# Side-chain changes in a minibinder against an acyl-CoA thioester hydrolase

A tyrosine, with its broad aromatic face and polar hydroxyl, marks the binding site on this acyl-CoA thioester hydrolase from Eubacteriales. It lies on a β-strand, near a helix bearing a histidine, a serine and an isoleucine. A 67-residue minibinder was varied against this site, and each candidate was compared with the current lead, the best design up to that point. All structures and outcomes were computed by a predictive model, and none was tested in the laboratory.

Target sequence: MAAITDCEHLVQYYETDQMGVVHHSNYIRWFEEARTQLFEELGLGYKGMEEMGIISPVVGLTAKYKTMAKYCDTVVIRAEITRYTGVRFDIKYTIFDKETEQVRCTGTSEHCFINREGKVISMQKEKPVEHARFDELVNGKKG

Starting binder: GFDYSPYEVLAEFPLEGDHYVALRDGRRIRLFRNDVELPNVQAERLPSGQQLVFFEADDEMFARVFN

Co-folded model of the target and the binder:
Amino acid sequence: MAAITDCEHLVQYYETDQMGVVHHSNYIRWFEEARTQLFEELGLGYKGMEEMGIISPVVGLTAKYKTMAKYCDTVVIRAEITRYTGVRFDIKYTIFDKETEQVRCTGTSEHCFINREGKVISMQKEKPVEHARFDELVNGKKG
Amino acid sequence: GFDYSPYEVLAEFPLEGDHYVALRDGRRIRLFRNDVELPNVQAERLPSGQQLVFFEADDEMFARVFN
């Protein structure tokens, strides 16, 4: 079982232009919402990690826009962790309309783990129990 | 092709079989696909200080983040 979540988001007026079309930058914010939800569901929520001095910044991001979401649409942001090494992880996103399932946007993000000094760290060294669980969730399909 | 040497090259990356180069020209981000400059490139500075860049290729819209 891959680590994955579906995050629902009701499009707000302030996310749209005068014609009710969602501004492109908001899809990136929706990626973050889904990523946050995913980590909370895995028990690796960002608040708890930050309290332990661990931050996971975005070091890469791509998006491809396919169809436009509009005001009053409900979209689903599916976020799945596709790679985890203990030093890096990658997430794949698909945003689709809840009602029609029409794909709005696809993308990826790449992340590392850093301490408060900004130095890249190893989860295997710093949090071996959490690392083993995360590693099993993402990579254990082979075993 | 285009002479990138006067500019800060932000990234080179493949996308769907093509080679892209992103460069900074003053306050402007310029993007080249196989050494041909793309028109209508838009950039937005994120709170992190990174540049979120929107561009079109073959009637499809893409976004990518650069430092």

In the starting model, the binder's sixth strand ran alongside the target strand, with binder M61, A63 and V65 forming backbone hydrogen bonds to target Y65, A63 and L61, respectively. Binder E16 and E60 formed salt bridges with target K64, while binder L52 and F54 reached the helix.

## F13W and M61Y

The first candidate, F13W with M61Y, was strongly favored by the calculation and became the current lead. Like the methionine, binder Y61 lay against target H24 and Y65 and kept the backbone bond to Y65. Position 13, in the first strand, had no persistent target contact before or after. Elsewhere, binder L15 gained contact with target T62, and binder R64 with target G60 and L61. The binder may have settled more closely along the strand, though neither change could be credited alone.

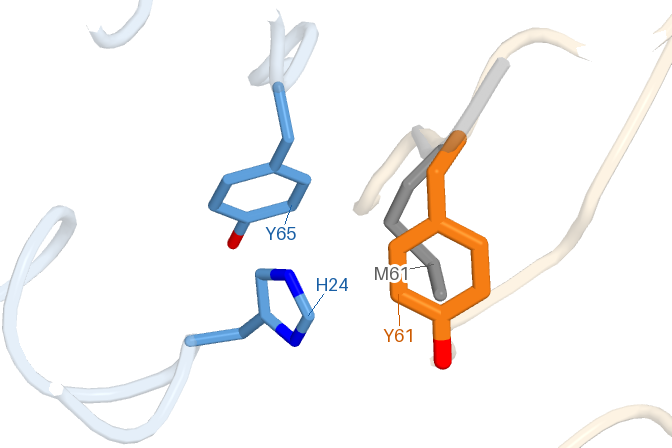
M61Y beside target H24 and Y65, with the old side chain in gray, the new one in orange and target residues in blue. These views use one predicted model apiece and draw its polar contacts as dashes; some don't hold up in repeat predictions, and the text doesn't count them.

## Y61M and R64Y

Restoring methionine through Y61M while introducing R64Y was predicted to improve binding, and both changes were carried forward. Binder Y64 covered target G60, L61 and T62, giving up the arginine's hydrogen bond to T62 and salt bridge with E110. A flat ring plausibly suits the backbone exposed around a glycine. Binder M61 contacted target Y65 but no longer H24. Binder N67 replaced Q50 in bonding to the backbone of target V58, while binder L52 and F54 lost contact with target I28 and S25, respectively. Tyrosine at 61 was evidently not needed to outperform the start.

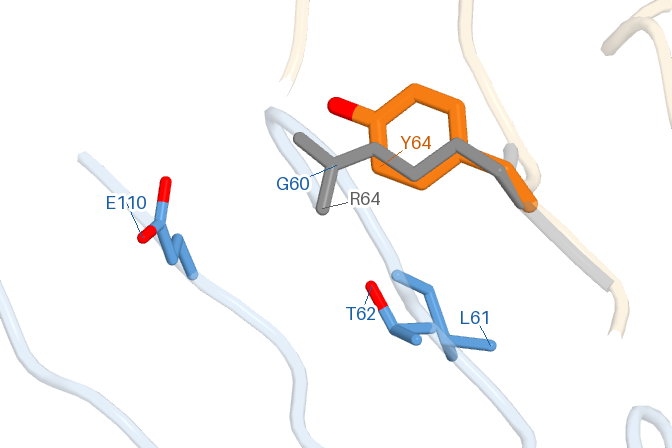
R64Y with target G60, L61, T62 and E110.

## F62G and V65I

The combination of F62G and V65I was strongly disfavored, and the model could not place the binder reliably. In the lead, binder F62 rested against target K64, and binder V65 against target I28 and L61. Glycine removes the ring and makes a strand more flexible, while isoleucine could have crowded the valine's space.

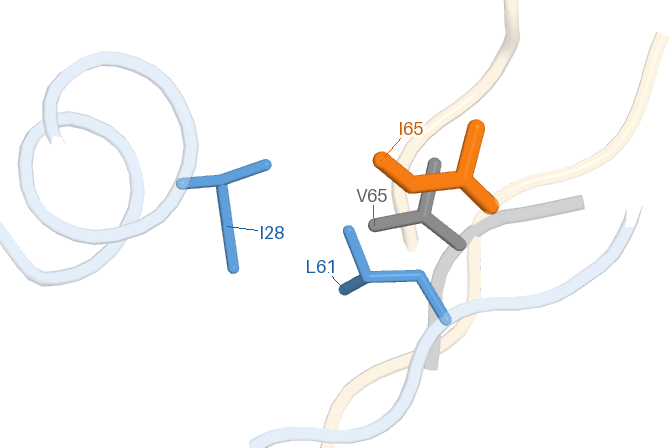
V65I with target I28 and L61.

## E16I and Q50D

With E16I and Q50D, predicted affinity was much lower, and no dependable complex emerged. Isoleucine could not reproduce the salt bridge from the binder's loop residue E16 to target K64. Binder Q50 had only grazed target V58, so the lost charge pairing was the more evident explanation, although the new aspartate may have contributed.

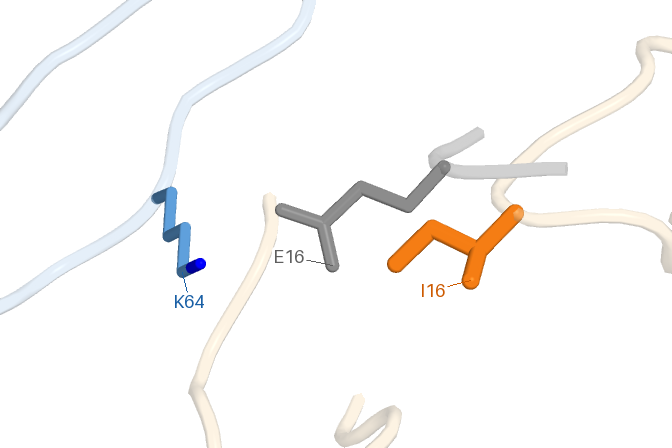
E16I with target K64.

## F62A and Y64E

The candidate carrying F62A and Y64E was a far poorer predicted binder, with no trustworthy placement. It removed both the ring against target K64 and the ring over target G60, L61 and T62. Neither a methyl group nor a flexible acid would be expected to cover so much surface.

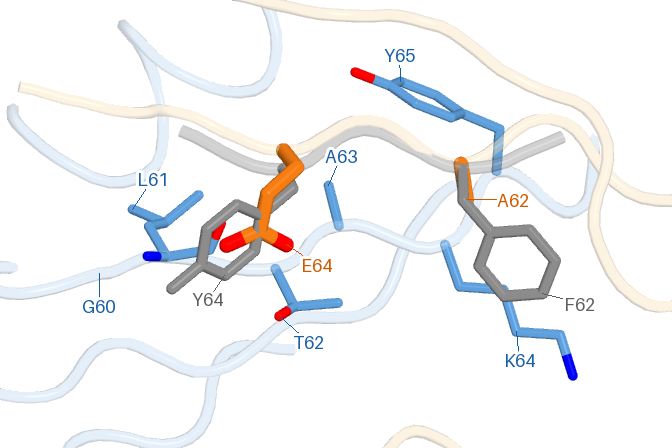
Y64E and F62A, laid onto the earlier design's pose, with target G60, L61, T62, A63, K64 and Y65.

## E44Q and F62Y

E44Q together with F62Y was predicted to impair binding severely. Binder Y62 still met target K64, and position 44 remained at the fringe, near target S25. However, binder E60 lost its salt bridge with K64 and binder V65 lost contact with target I28. Renewed contacts from binder Q50 to target V58 and binder F54 to target S25 apparently did not compensate. Either the added hydroxyl or the removed charge may have shifted the fit.

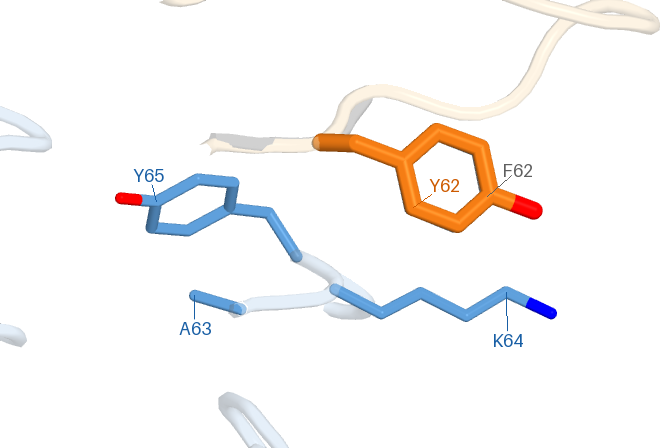
F62Y with target A63, K64 and Y65.

## L52M and A63S

Predicted affinity was higher with L52M and A63S, and this candidate became the current lead. Binder S63 kept the backbone bond to target A63 and the contact with target Y65, and added a hydrogen bond to that tyrosine. Serine offers a polar partner with very little extra bulk, which may explain the gain. Binder M52 touched target S25 as the leucine had, and its share in the result was not isolated.

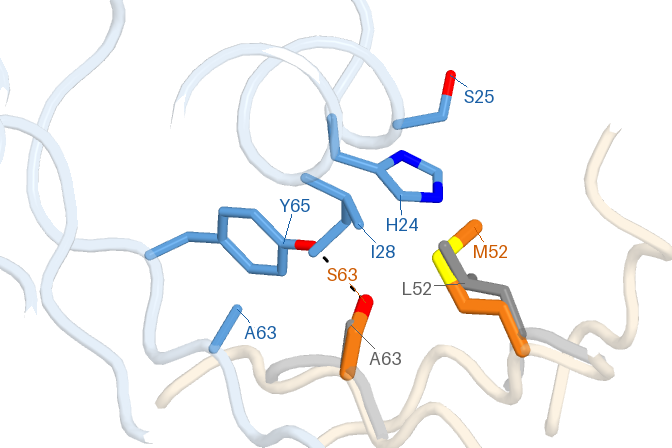
A63S and L52M with target H24, S25, I28, A63 and Y65.

## E60Q and M61G

The calculation disfavored E60Q with M61G. Binder Q60 made a hydrogen bond to target K64 in place of the glutamate's salt bridge and side-chain packing. Binder G61 preserved the backbone bond to target Y65 but had no side chain to lay against it. Strand pairing alone seemed insufficient to make up for these losses.

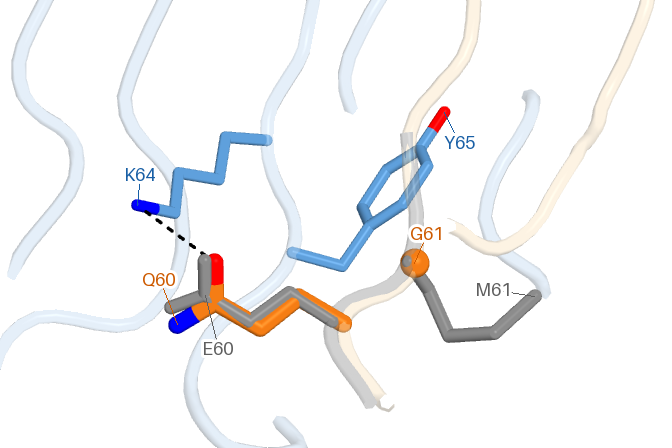
M61G and E60Q with target K64 and Y65.

## L15Q and P47W

Introducing L15Q and P47W was predicted to be very harmful, leaving the binder's position uncertain. Glutamine put a polar amide where binder L15 had rested against target T62. Binder P47 had no lasting target contact, so any cost of the tryptophan might have come from its bulk or an altered loop shape.

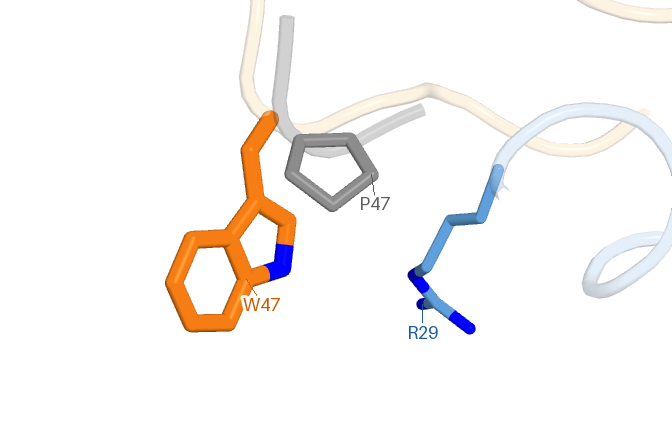
P47W, laid onto the earlier design's pose, with target R29.

## F62W and S63N

F62W paired with S63N gave a much poorer predicted binder, for which no reliable complex was found. Both changes enlarged residues in the middle of the binder's pairing strand, one against target K64 and the other against target Y65. Asparagine can form hydrogen bonds, but it may not have fitted where serine did.

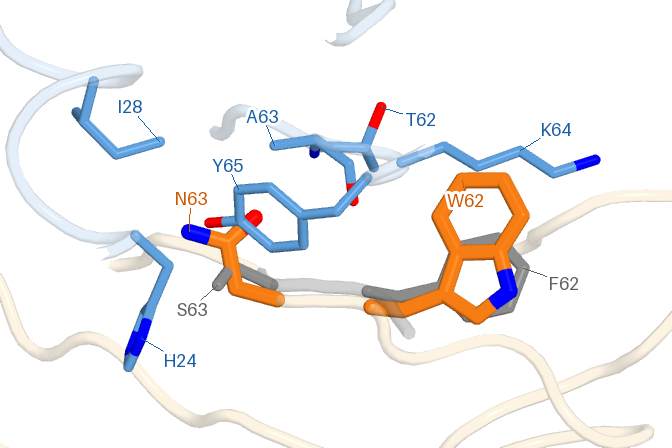
S63N and F62W, laid onto the earlier design's pose, with target H24, I28, T62, A63, K64 and Y65.

## L46K and F54R

For L46K with F54R, predicted affinity was lower. Binder F54 had contacted both target H24 and Y65, whereas the arginine lay against H24 and hydrogen-bonded to it but left Y65. Binder M52 also lost contact with target S25, while position 46 only brushed target I28 before and after. The new hydrogen bond was apparently a poor exchange for aromatic packing.

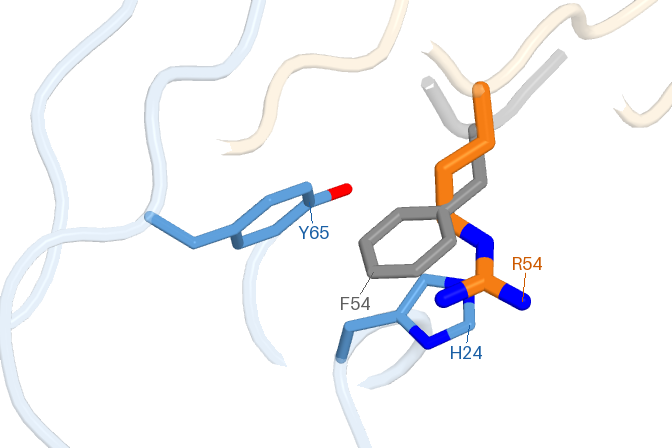
F54R with target H24 and Y65.

## M61P and Y64H

The calculation strongly disfavored M61P with Y64H and gave no credible binding arrangement. Proline lacks an amide hydrogen and distorts strands, so it probably disturbed the backbone pairing between binder position 61 and target Y65. Histidine also reduced the ring that had covered target G60, L61 and T62.

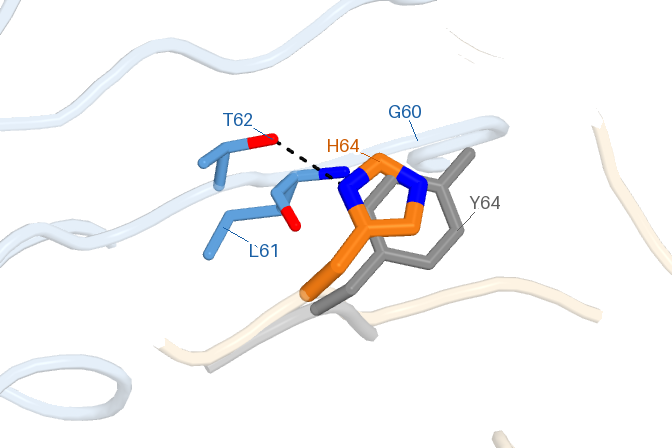
Y64H with target G60, L61 and T62.

## E60D and Y64H

When Y64H was combined with E60D, the changes were predicted to impair binding. Binder D60 retained the salt bridge and packing with target K64. Binder H64 traded the tyrosine's broad contact for hydrogen bonds to target T62 and the backbone of L61, and binder Q50 bonded to the backbone of target V58. Coverage therefore seemed more valuable here than polar bonds. Because this complex held together with histidine, proline was the likelier cause of the preceding candidate's larger loss.

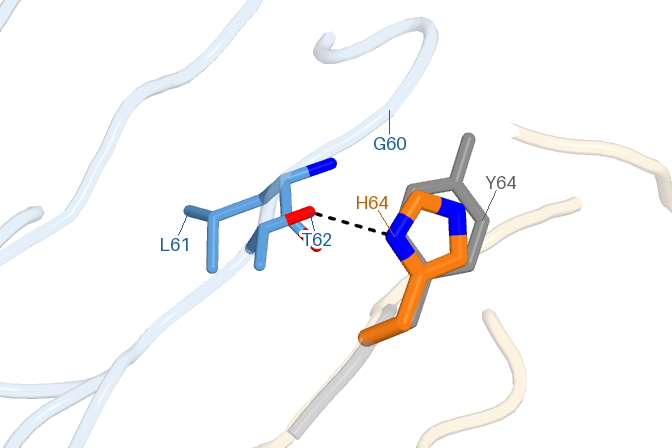
Y64H with target G60, L61 and T62.

## E44N and M61L

The candidate with E44N and M61L was a poorer predicted binder. Binder L61 kept both the backbone bond and the side-chain contact with target Y65. Binder N44 lost only the glutamate's faint contacts with target H23, H24 and S25. These small differences did not clearly explain the result.

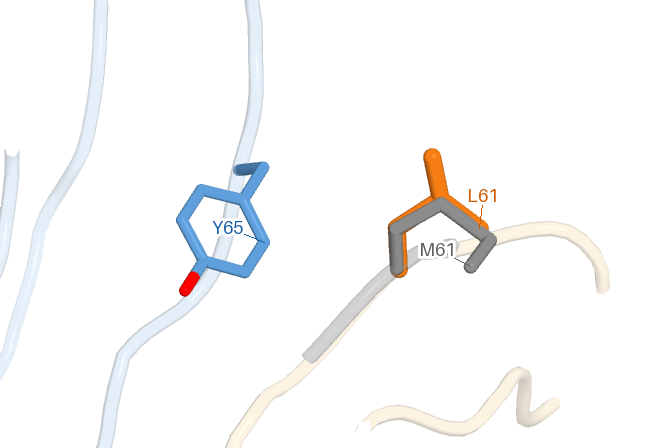
M61L with target Y65.

## L15Q and S63L

Predicted affinity was far lower with L15Q and S63L, and the binder could not be positioned with confidence. Leucine at binder position 63 removed the hydroxyl that had bonded to target Y65 and added branched bulk between the chains. Glutamine again replaced the nonpolar contact with target T62, so either change could have been responsible.

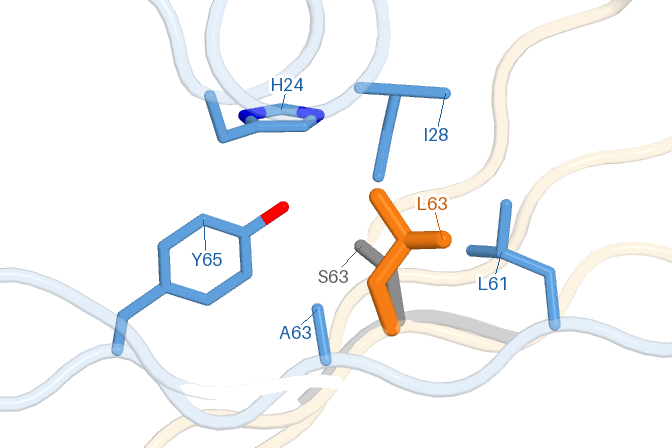
S63L with target H24, I28, L61, A63 and Y65.

## L15F and F66L

L15F and F66L together were predicted to be very harmful. Binder F15 still met target T62, but position 66 lost its slight contact with target V59. Binder Y64 also left target G60, and binder N67 lost its bond to target V58, although binder E44 gained a hydrogen bond to target H24. The pattern suggested that the end of the binder's strand had loosened.

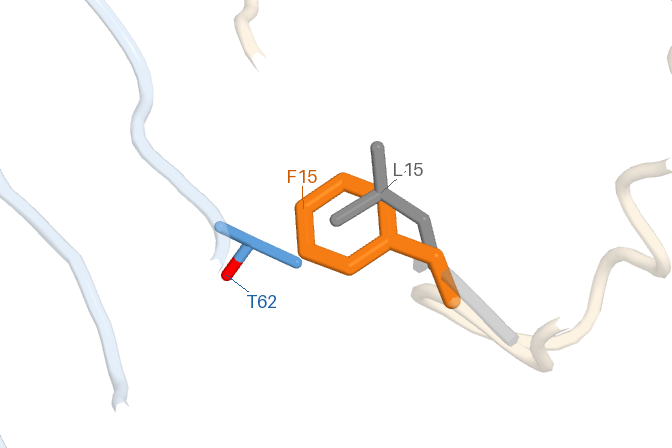
L15F with target T62.

## L15Y and Y64K

The changes L15Y and Y64K were predicted to impair binding greatly. Binder Y15 maintained contact with target T62, but binder K64 only skimmed target L61 and T62 and no longer reached G60. The bond to the backbone of target V58 passed from binder N67 to Q50. A slender lysine probably could not replace the ring, and the added bulk at 15 may also have mattered.

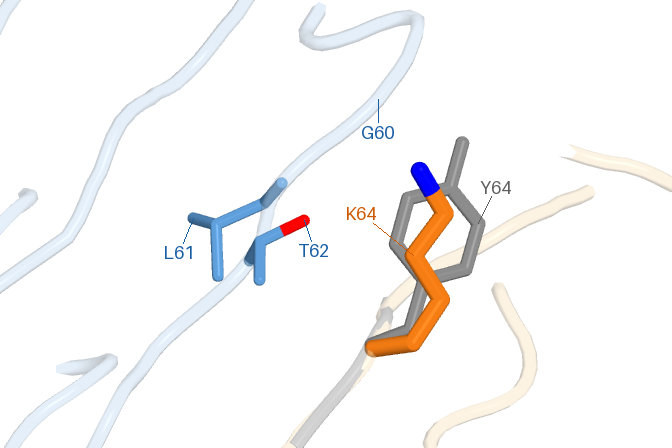
Y64K with target G60, L61 and T62.

## E60Q and S63W

E60Q with S63W was heavily disfavored and yielded no dependable placement. Glutamine removed a charge partner for target K64, while tryptophan put a very large ring in the serine's place beside target Y65. Since an earlier candidate containing E60Q had still formed a complex, crowding by the tryptophan was the likelier cause.

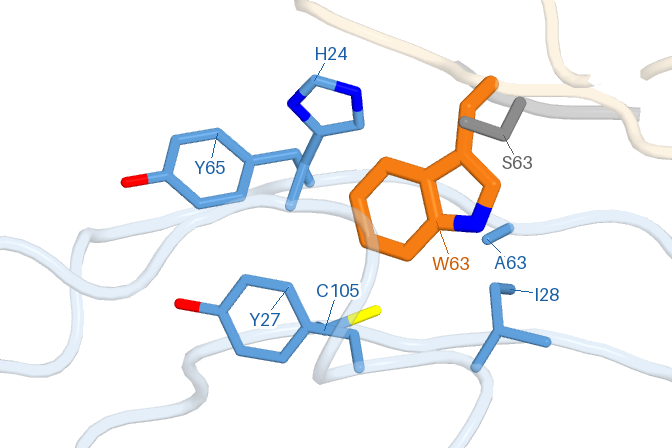
S63W with target H24, Y27, I28, A63, Y65 and C105.

## The final design and the preferences of the site

The best design overall was the lead established by L52M and A63S, which also carried F13W and R64Y. It was a far better predicted binder than the start, and its interface was modelled with confidence.

Final binder: GFDYSPYEVLAEWPLEGDHYVALRDGRRIRLFRNDVELPNVQAERLPSGQQMVFFEADDEMFSYVFN

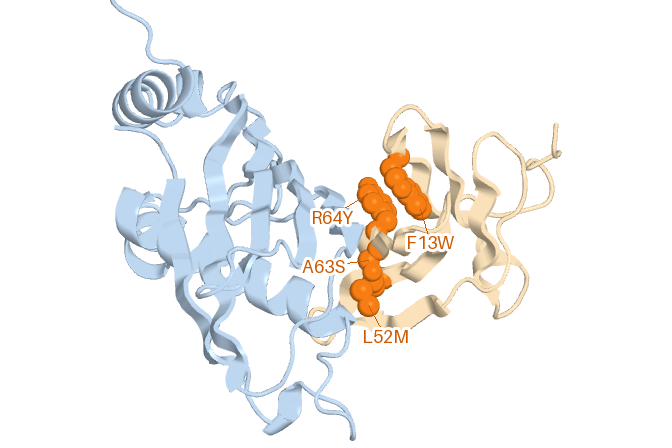
The final complex, with the target in pale blue, the binder in pale orange and the side chains that differ from the start as orange spheres.

Because changes came in pairs, the preferences at individual positions remained inferences. The predictions favored an intact binder strand, with positions 61, 63 and 65 paired to the target backbone and valine at 65 against target I28 and L61. Around target Y65, they favored methionine at binder position 61, phenylalanine at 54 and a small hydroxyl-bearing residue at 63, with methionine at 52 reaching target S25. Target K64 was best served by binder F62 and the acidic E16 and E60. The stretch from target G60 to T62 suited a broad tyrosine ring at binder position 64, with leucine at 15 alongside and N67 bonding to the backbone of target V58.

The predictions argued against glycine or proline in the pairing strand, anything bulkier than serine at 63, loss of the acids near target K64, and replacement of binder L15 or F62. They also disfavored trading the ring contacts at binder positions 54 and 64 for charges or additional hydrogen bonds.